# Side-chain substitutions in an antibody Fv directed at CD47

This site on CD47 posed a problem of mixed chemistry: charged side chains, hydroxyl groups and exposed backbone lay among small nonpolar surfaces. A binder had to cover those surfaces while compensating the polar groups it removed from water. Every structure and binding outcome described here was predicted computationally, and none was measured.

Target sequence: QLLFNKTKSVEFTFGNDTVVIPCFVTNMEAQNTTEVYVKWKFKGRDIYTFDGALNKSTVPTDFSSAKIEVSQLLKGDASLKMDKSDAVSHTGNYTCEVTELTREGETIIELKYRVVSWFSPNEHHHHHH

Starting Fv: VH: QVQLQESGPGLVKPSETLSLTCTVSGFSIGNQFWHWVRQAPGKGLEWLGVIHGTGRTHYNTPFTSRLTISVDTSKNQFSLKLSSVTAADTAVYYCARAHFGAFDHWGQGTLVTVSS VL: EIVLTQSPDFQSVTPKEKVTITCRASQSVVNDLHWYQQKPDQSPKLLIKHASTLESGIPSRFSGSGSGTDFTLTINSLEAEDAATYYCQQGFSSLITFGQGTKLEIK

Backbone model:
């Protein structure tokens, strides 16, 4: 099976314009992206696919900004990138599935949104986090 | 219930092509890994190759020039062709499904004899 | 190519004994190592997947352990029906390989 450098969760805040959900395969053997298939799932639904044999990516309209960097696949990087507008409405567990040659593997990453709290300007200037 | 069943001629002449079909029932062949494994009489298991339900293949190194594995999704079948056979190709041939690296379903096997 | 070497090649044992069979990989397969039982004139049957996970329907007297290069199949209280040949198999590499087999006979 394909093995991953696992990430349990990632967070983003209002200040993040894009979100990256990491997916790194540690034992990639494919020599050409035509041998690779990538699928991202959210709540049991396919929200991004890359079919290497066709050199074709597919997304549904509610994930229209979702993409991977195909030039990084042979290095094992299948990370999902999307705009904040798609991410804010879709927090929860994502599944990254990768298939190459005779092997498959999957990993699950939680996307979290964190609300940043601010102190009162009258009492505590310059407090941020 | 998922079942795999091999079919094809049990006798093949030297230099000809060995041809087998695996029929899959109780499960869709798409998006799964389908393998051929053989076992010569009194010998161990030898992996031949794999096909993904989308048609992508990978073969064991000694067989890259002689082996063709194909899939027919409309019939829920996948097939083996091994060209230029010799007596060394006499074996029981198994089809099997892999799930995360393990063969969890096997056919019953079919003996193919290469008769000189 | 990842070579899997089993030990012993053959073992004759008394019922109710504990039996161990080893599989050594020529390089790390992490936990992508699986065990099969094959009885005469039958297809192989998956016993243990991913080094230590018991396949559904397999008796609890079977267990697996190990990671990396050294793996063990254990049968805690051998039964007469366990007379078979046992194989290890790795799925870590794109070139799948099997061990040479261990034939187990029951007295």
């Amino acid at each position: 099976q394909l093995l991953f450098n696992k990430t349990k969760s990632v967070e983003f805040t209002f200040g993040n314009d894009t979100v990256v959900i990491p997916c790194f395969v540690t034992n990639m053997e494919a020599q050409n992206t035509t041998e690779v298939y990538v699928k991202w799932k959210f709540k049991g639904r396919d929200i991004y696919t890359f079919d290497g044999a066709l050199n074709k990516s597919t997304v549904p309209t509610d994930f229209s900004s979702a993409k991977i960097e195909v030039s990084q696949l042979l290095k094992g990087d299948a990370s999902l990138k999307m705009d904040k507008s798609d991410a804010v409405s879709h927090t929860g567990n994502y599944t990254c599935e990768v298939t190459e040659l005779t092997r498959e593997g999957e990993t699950i990453i939680e996307l979290k949104y964190r609300v940043v709290s601010w102190f009162s300007p009258n009492e505590h200037h310059h407090h941020h986090h | 219930q998922v079942q795999l069943q091999e079919s094809g001629p049990g006798l093949v002449k030297p230099s000809e092509t060995l041809s087998l079909t695996c029929t899959v029932s109780g499960f869709s062949i798409g998006n799964q890994f389908w393998h051929w494994v053989r076992q010569a009489p009194g010998k161990g298991l030898e992996w031949l190759g794999v096909i993904h339900g989308t048609g992508r293949t990978h073969y064991n190194t000694p067989f890259t020039s002689r082996l063709t594995i194909s899939v027919d999704t409309s019939k829920n079948q996948f097939s083996l062709k091994l060209s230029s056979v010799t007596a060394a190709d006499t074996a029981v041939y198994y089809c099997a499904r892999a799930h995360f690296g393990a063969f969890d379903h096997w056919g019953q096997g079919t003996l193919v004899t290469v008769s000189s | 190519e990842i070579v899997l070497t089993q030990s012993p090649d053959f073992q004759s044992v008394t019922p109710k004994e504990k039996v161990t069979i080893t599989c050594r990989a020529s390089q790390s397969v992490v936990n992508d190592l699986h065990w099969y039982q094959q009885k005469p004139d039958q297809s192989p049957k998956l016993l243990i997947k991913h080094a230590s996970t018991l396949e559904s329907g397999i008796p609890s007297r079977f267990s697996g352990s190990g990671s990396g290069t050294d793996f063990t199949l254990t049968i805690n209280s051998l039964e007469a029906e366990d007379a078979a040949t046992y194989y290890c198999q790795q799925g870590f590499s794109s070139l799948i390989t099997f061990g040479q087999g261990t034939k187990l006979e029951i007295k």

Heavy- and light-chain residues carry the prefixes H: and L:, and unprefixed residues belong to CD47. Numbering is sequential along each chain and follows no antibody scheme.

In the starting model, the heavy chain covered much of the stretch from Thr99 to Glu106. The light chain met Gln1 and Leu3 at the N terminus, along with Asn27, Glu29 and Arg103.

## Round 1: H:N31E

The H:N31E variant was predicted to be a better binder than the starting design. In CDR-H1, H:Asn31 had made no stable contact, whereas glutamate lay against Tyr37, hydrogen-bonded to it and formed a salt bridge with Lys39. Its added reach and charge apparently outweighed the loss of light-chain contacts with Leu3 and Asn27. The substitution was carried forward.

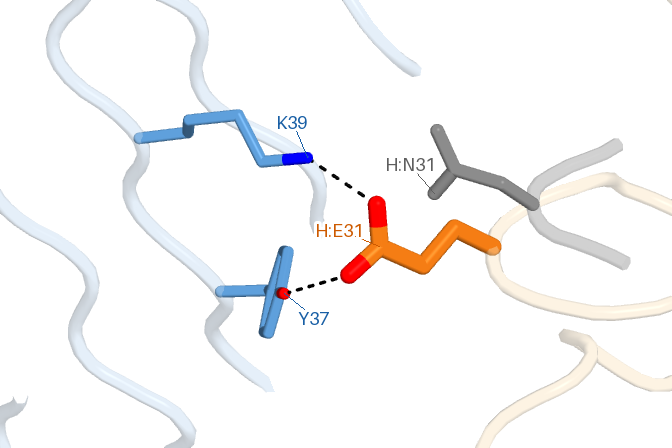
H:N31E, with the old side chain in gray, the new one in orange and target residues Tyr37 and Lys39 in blue. Here and below, any dashes link polar atoms that lie close in one sampled model; a bond that most other predictions lack is treated as absent in the text.

## Round 2: H:H58Y

With the best design so far as the baseline, H:H58Y lowered predicted affinity. The CDR-H2 histidine had rested against both Leu101 and Thr102, but tyrosine met only Thr102. The larger ring may have fitted this loop less well, and histidine was retained.

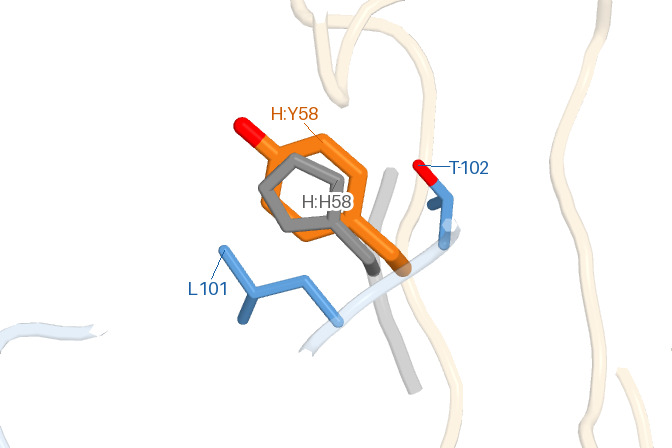
H:H58Y beside Leu101 and Thr102.

## Round 3: H:G30S

With H:G30S, the Fv ranked below the best design so far in predicted binding. Neither residue at this CDR-H1 position engaged CD47 steadily, so the contacts offered no explanation. Glycine was kept.

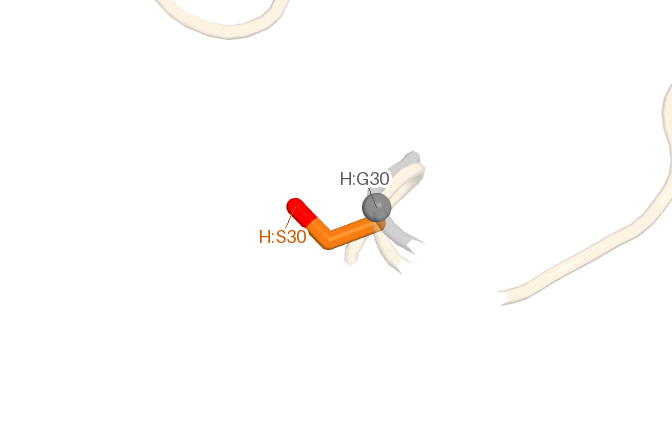
H:G30S, with no target residue near enough to be drawn.

## Round 4: H:H99S

Predicted affinity after H:H99S stood below that of the best design so far. The CDR-H3 histidine had only grazed Glu104, yet the serine variant could not be placed reliably on CD47. Histidine may have supported the shape of its own loop, and it was retained.

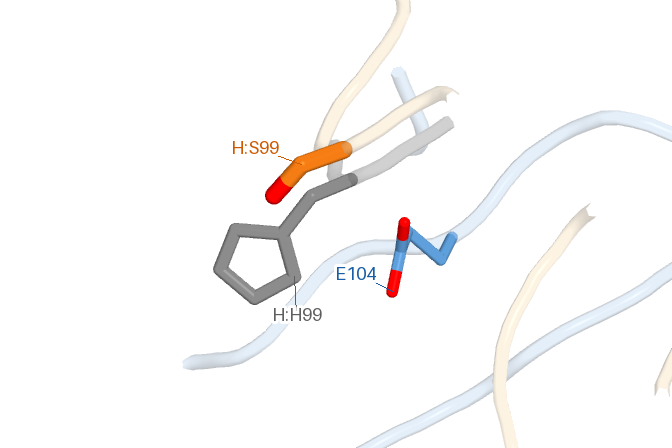
H:H99S near Glu104.

## Round 5: H:F33Y

Relative to the best design so far, H:F33Y was expected to bind worse. In CDR-H1, H:Phe33 had lain against Thr99, Thr102 and Glu104, while tyrosine left the binding geometry uncertain. The added hydroxyl may have lacked room or a polar partner. The substitution was dropped.

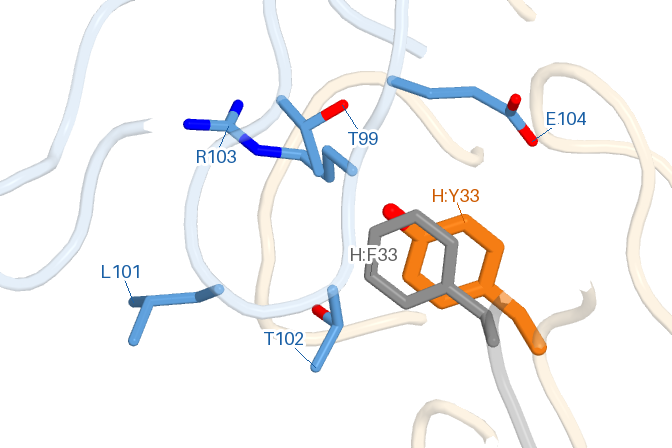
H:F33Y with Thr99, Leu101, Thr102, Arg103 and Glu104.

## Round 6: H:F33L

The H:F33L variant looked, in the predictions, like a better binder than the best design so far. Leucine preserved the contacts with Thr99 and Glu104 but gave up Thr102, as did H:His58, while H:His52 came to rest against Tyr37. A smaller nonpolar side chain may have let the neighboring loop settle closer to the target strands. The substitution was carried forward with H:N31E.

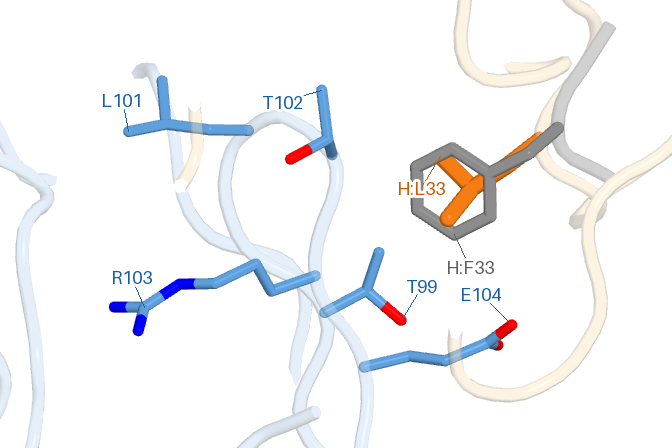
H:F33L with Thr99, Leu101, Thr102, Arg103 and Glu104.

## Round 7: L:D32Y

Against the best design so far, L:D32Y sharply lowered predicted affinity. In CDR-L1, L:Asp32 had sat against Gln1 and hydrogen-bonded to its backbone. The tyrosine variant gave no dependable model of the complex, perhaps because a bulky ring could not reproduce that close polar contact. Aspartate stayed.

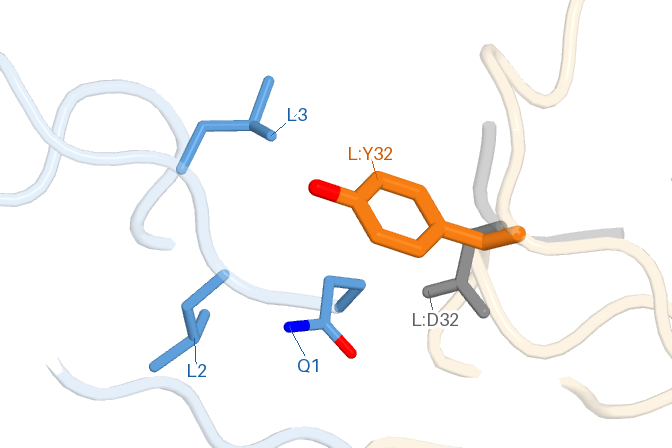
L:D32Y beside Gln1, Leu2 and Leu3.

## Round 8: L:N31Y

With L:N31Y, the Fv fell below the best design so far in computed binding. The CDR-L1 asparagine had scarcely reached Gln1. Tyrosine contacted Leu3, and H:Phe100 and L:His50 gained contacts with Gln1. However, H:Glu31 lost its interactions with Tyr37 and Lys39, suggesting that a local gain had come at a greater cost elsewhere. The substitution was discarded.

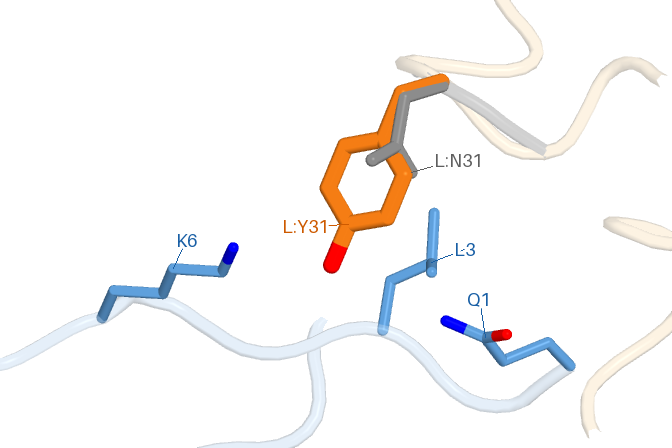
L:N31Y with Gln1, Leu3 and Lys6, the previous binder superimposed on the new pose.

## Round 9: L:S94M

Modelled affinity after L:S94M stood far below that of the best design so far. This CDR-L3 serine had hydrogen-bonded to Glu29 through its side chain and to Glu29 and Thr102 through its backbone, while touching Leu101. Methionine yielded no reliable binding arrangement. Being longer and lacking a hydroxyl, it plausibly disrupted this network, and serine was kept.

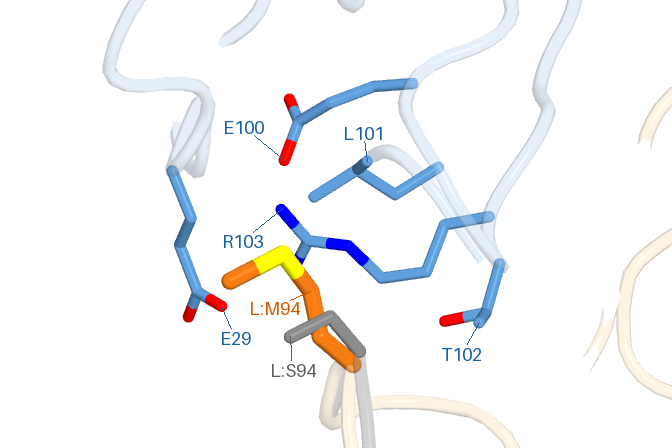
L:S94M with Glu29, Glu100, Leu101, Thr102 and Arg103.

## Round 10: L:F92Y

Relative to the best design so far, L:F92Y was predicted to bind worse. Tyrosine in CDR-L3 preserved the Leu3 contact and the backbone hydrogen bond to Arg103, and also reached Asn27. Yet H:Glu31 and H:His52 no longer nestled against Tyr37, and H:Arg56 lost its hydrogen bond to the Thr34 backbone. These losses may have dominated, and phenylalanine remained.

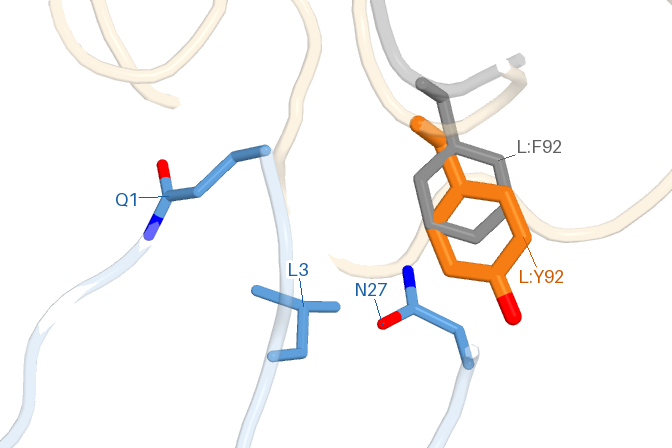
L:F92Y beside Gln1, Leu3 and Asn27.

## Round 11: L:D32I

The L:D32I variant was modelled as a worse binder than the best design so far. Isoleucine touched Gln1 and Leu3 but could not supply aspartate's hydrogen bond. Although L:His50 gained a bond to Gln1, H:Glu31 disengaged from Tyr37 and H:Leu33 from Thr99. The new contacts apparently did not compensate, and the substitution was dropped.

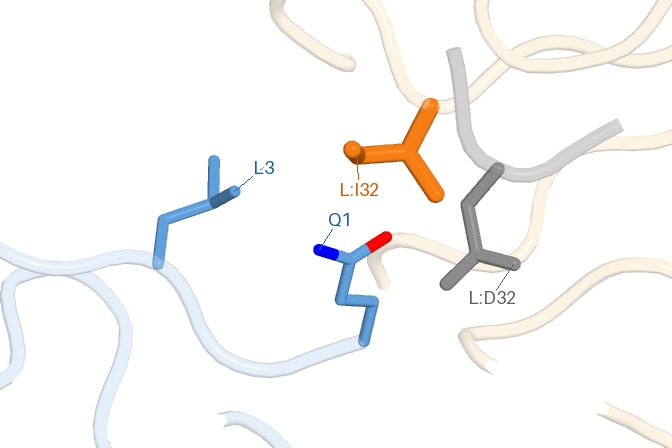
L:D32I beside Gln1 and Leu3.

## Round 12: H:E31G

With the best design so far as the baseline, H:E31G reduced computed affinity. Glycine removed the interactions with Tyr37 and Lys39. It also removed a negative charge close to Asp46, but any relief of repulsion seemed insufficient, even with contacts gained elsewhere. Glutamate was retained.

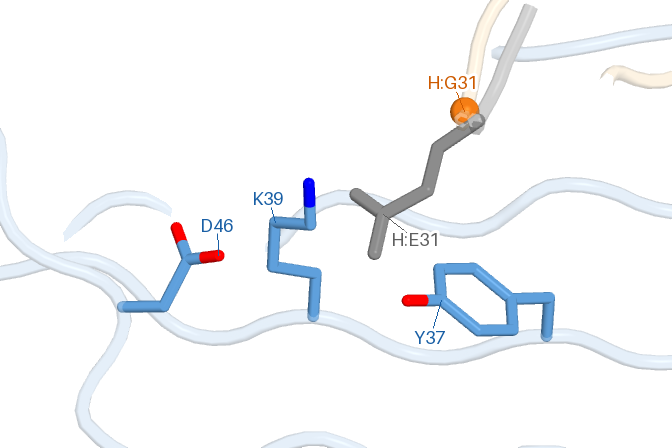
H:E31G with Tyr37, Lys39 and Asp46.

## Round 13: L:D32T

With L:D32T, the Fv was predicted to rank below the best design so far. Despite its hydroxyl, threonine behaved like isoleucine: it touched Gln1 and Leu3, lacked the bond to the Gln1 backbone and brought the same heavy-chain losses. Aspartate was kept, its charge or geometry apparently mattering more than polarity alone.

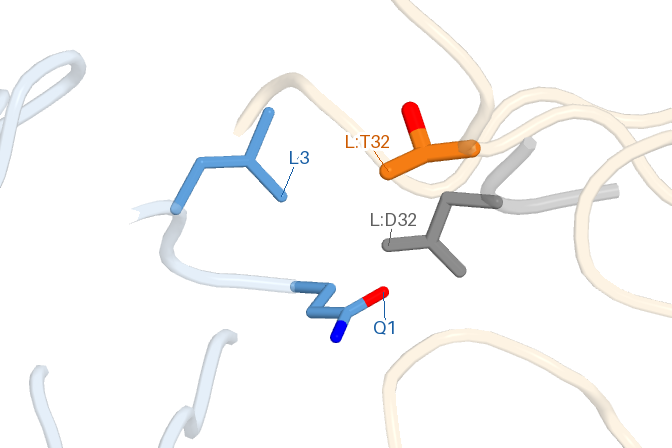
L:D32T beside Gln1 and Leu3.

## Round 14: L:L95Y

Predicted affinity after L:L95Y stood about level with that of the best design so far. Both residues at this CDR-L3 position only brushed Thr102, consistent with a peripheral role. H:Arg56 lost its Thr34 contacts without evident cost. The substitution was not adopted.

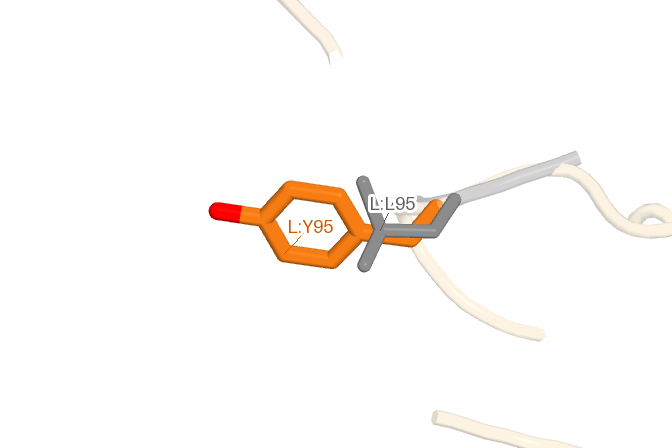
L:L95Y, with no target residue close enough to be shown.

## Round 15: H:E31N

Relative to the best design so far, the reversion H:E31N was expected to bind worse. In this background, asparagine maintained both the hydrogen bond and the close contact with Tyr37, but it could not form the Lys39 salt bridge. This pointed to charge pairing as the advantage of glutamate, which was retained.

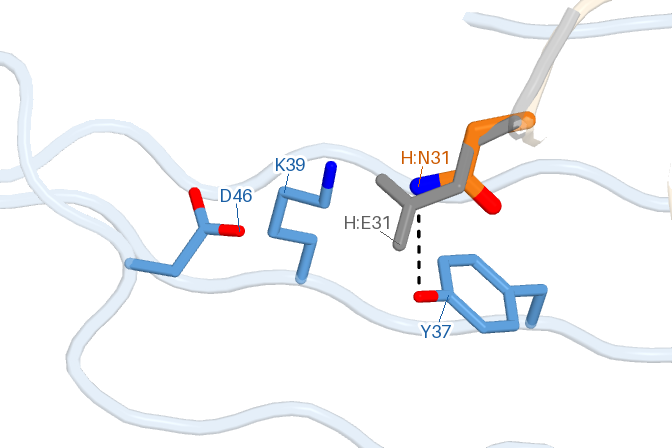
H:E31N with Tyr37, Lys39 and Asp46.

## Round 16: H:L33R

The H:L33R variant looked, by computation, like a worse binder than the best design so far. Arginine formed a salt bridge with Glu104 and a hydrogen bond to the Thr102 backbone. However, it gave up leucine's Thr99 contact, and H:Glu31 and H:His52 parted from Tyr37. The new bonds may not have repaid those losses and the cost of desolvating a charge. Leucine stayed.

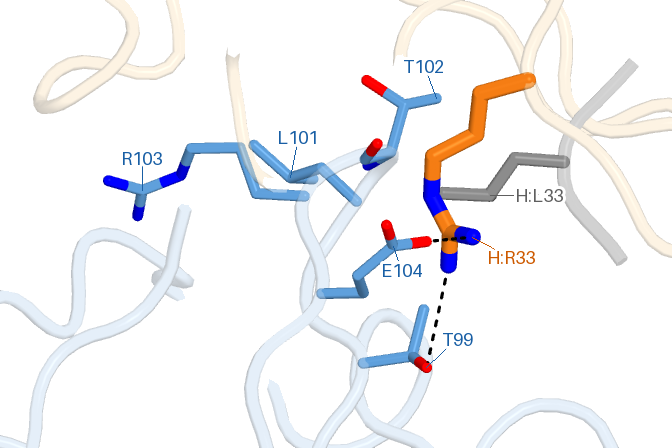
H:L33R with Thr99, Leu101, Thr102, Arg103 and Glu104.

## Round 17: H:H52F

Against the best design so far, H:H52F greatly raised predicted affinity. The CDR-H2 histidine had contacted only Tyr37, whereas phenylalanine spanned Tyr37 and Thr99. A nonpolar ring probably suited the aromatic and methyl surfaces there and was easier to bury than imidazole. The substitution was kept.

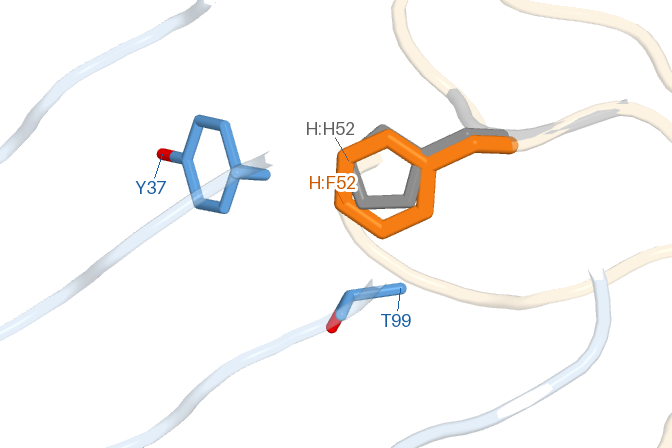
H:H52F beside Tyr37 and Thr99.

## The design combining H:N31E, H:F33L and H:H52F

The best design overall carried these three substitutions. It was predicted to bind far better than the starting Fv, and its interface was modelled with confidence.

Final Fv: VH: QVQLQESGPGLVKPSETLSLTCTVSGFSIGEQLWHWVRQAPGKGLEWLGVIFGTGRTHYNTPFTSRLTISVDTSKNQFSLKLSSVTAADTAVYYCARAHFGAFDHWGQGTLVTVSS VL: EIVLTQSPDFQSVTPKEKVTITCRASQSVVNDLHWYQQKPDQSPKLLIKHASTLESGIPSRFSGSGSGTDFTLTINSLEAEDAATYYCQQGFSSLITFGQGTKLEIK

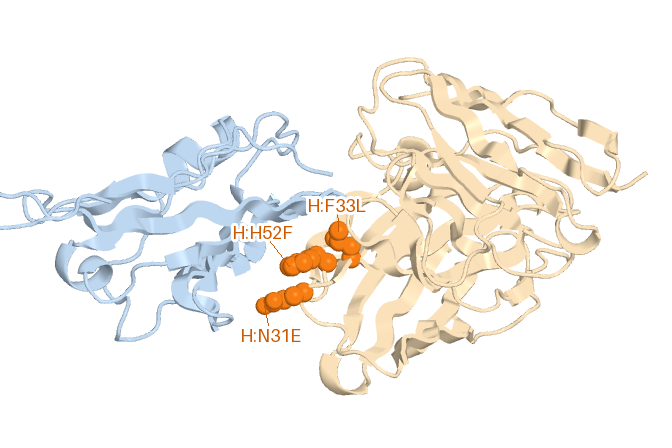
The final complex, with CD47 in pale blue, the Fv in pale orange and side chains differing from the start as orange spheres.

Against the strands of CD47, the predictions favored an acidic H:Glu31 reaching Tyr37 and Lys39, a compact nonpolar H:Leu33 on Thr99, and an aromatic H:Phe52 across Tyr37 and Thr99. H:His58 covered Leu101, while H:Phe100, which was never varied, lay along Glu104 to Glu106. In the light chain, they favored short hydrogen-bonding side chains, L:Asp32 at Gln1 and L:Ser94 at Glu29, together with L:Phe92 on Leu3.

The predictions disfavored bulk at those two polar light-chain positions, tyrosine or arginine in place of H:Leu33, and serine in place of H:Gly30 or H:His99, despite the sparse contacts of the latter two. They also disfavored extra contacts near the target's N terminus when these came at the expense of the heavy chain's fit against Tyr37.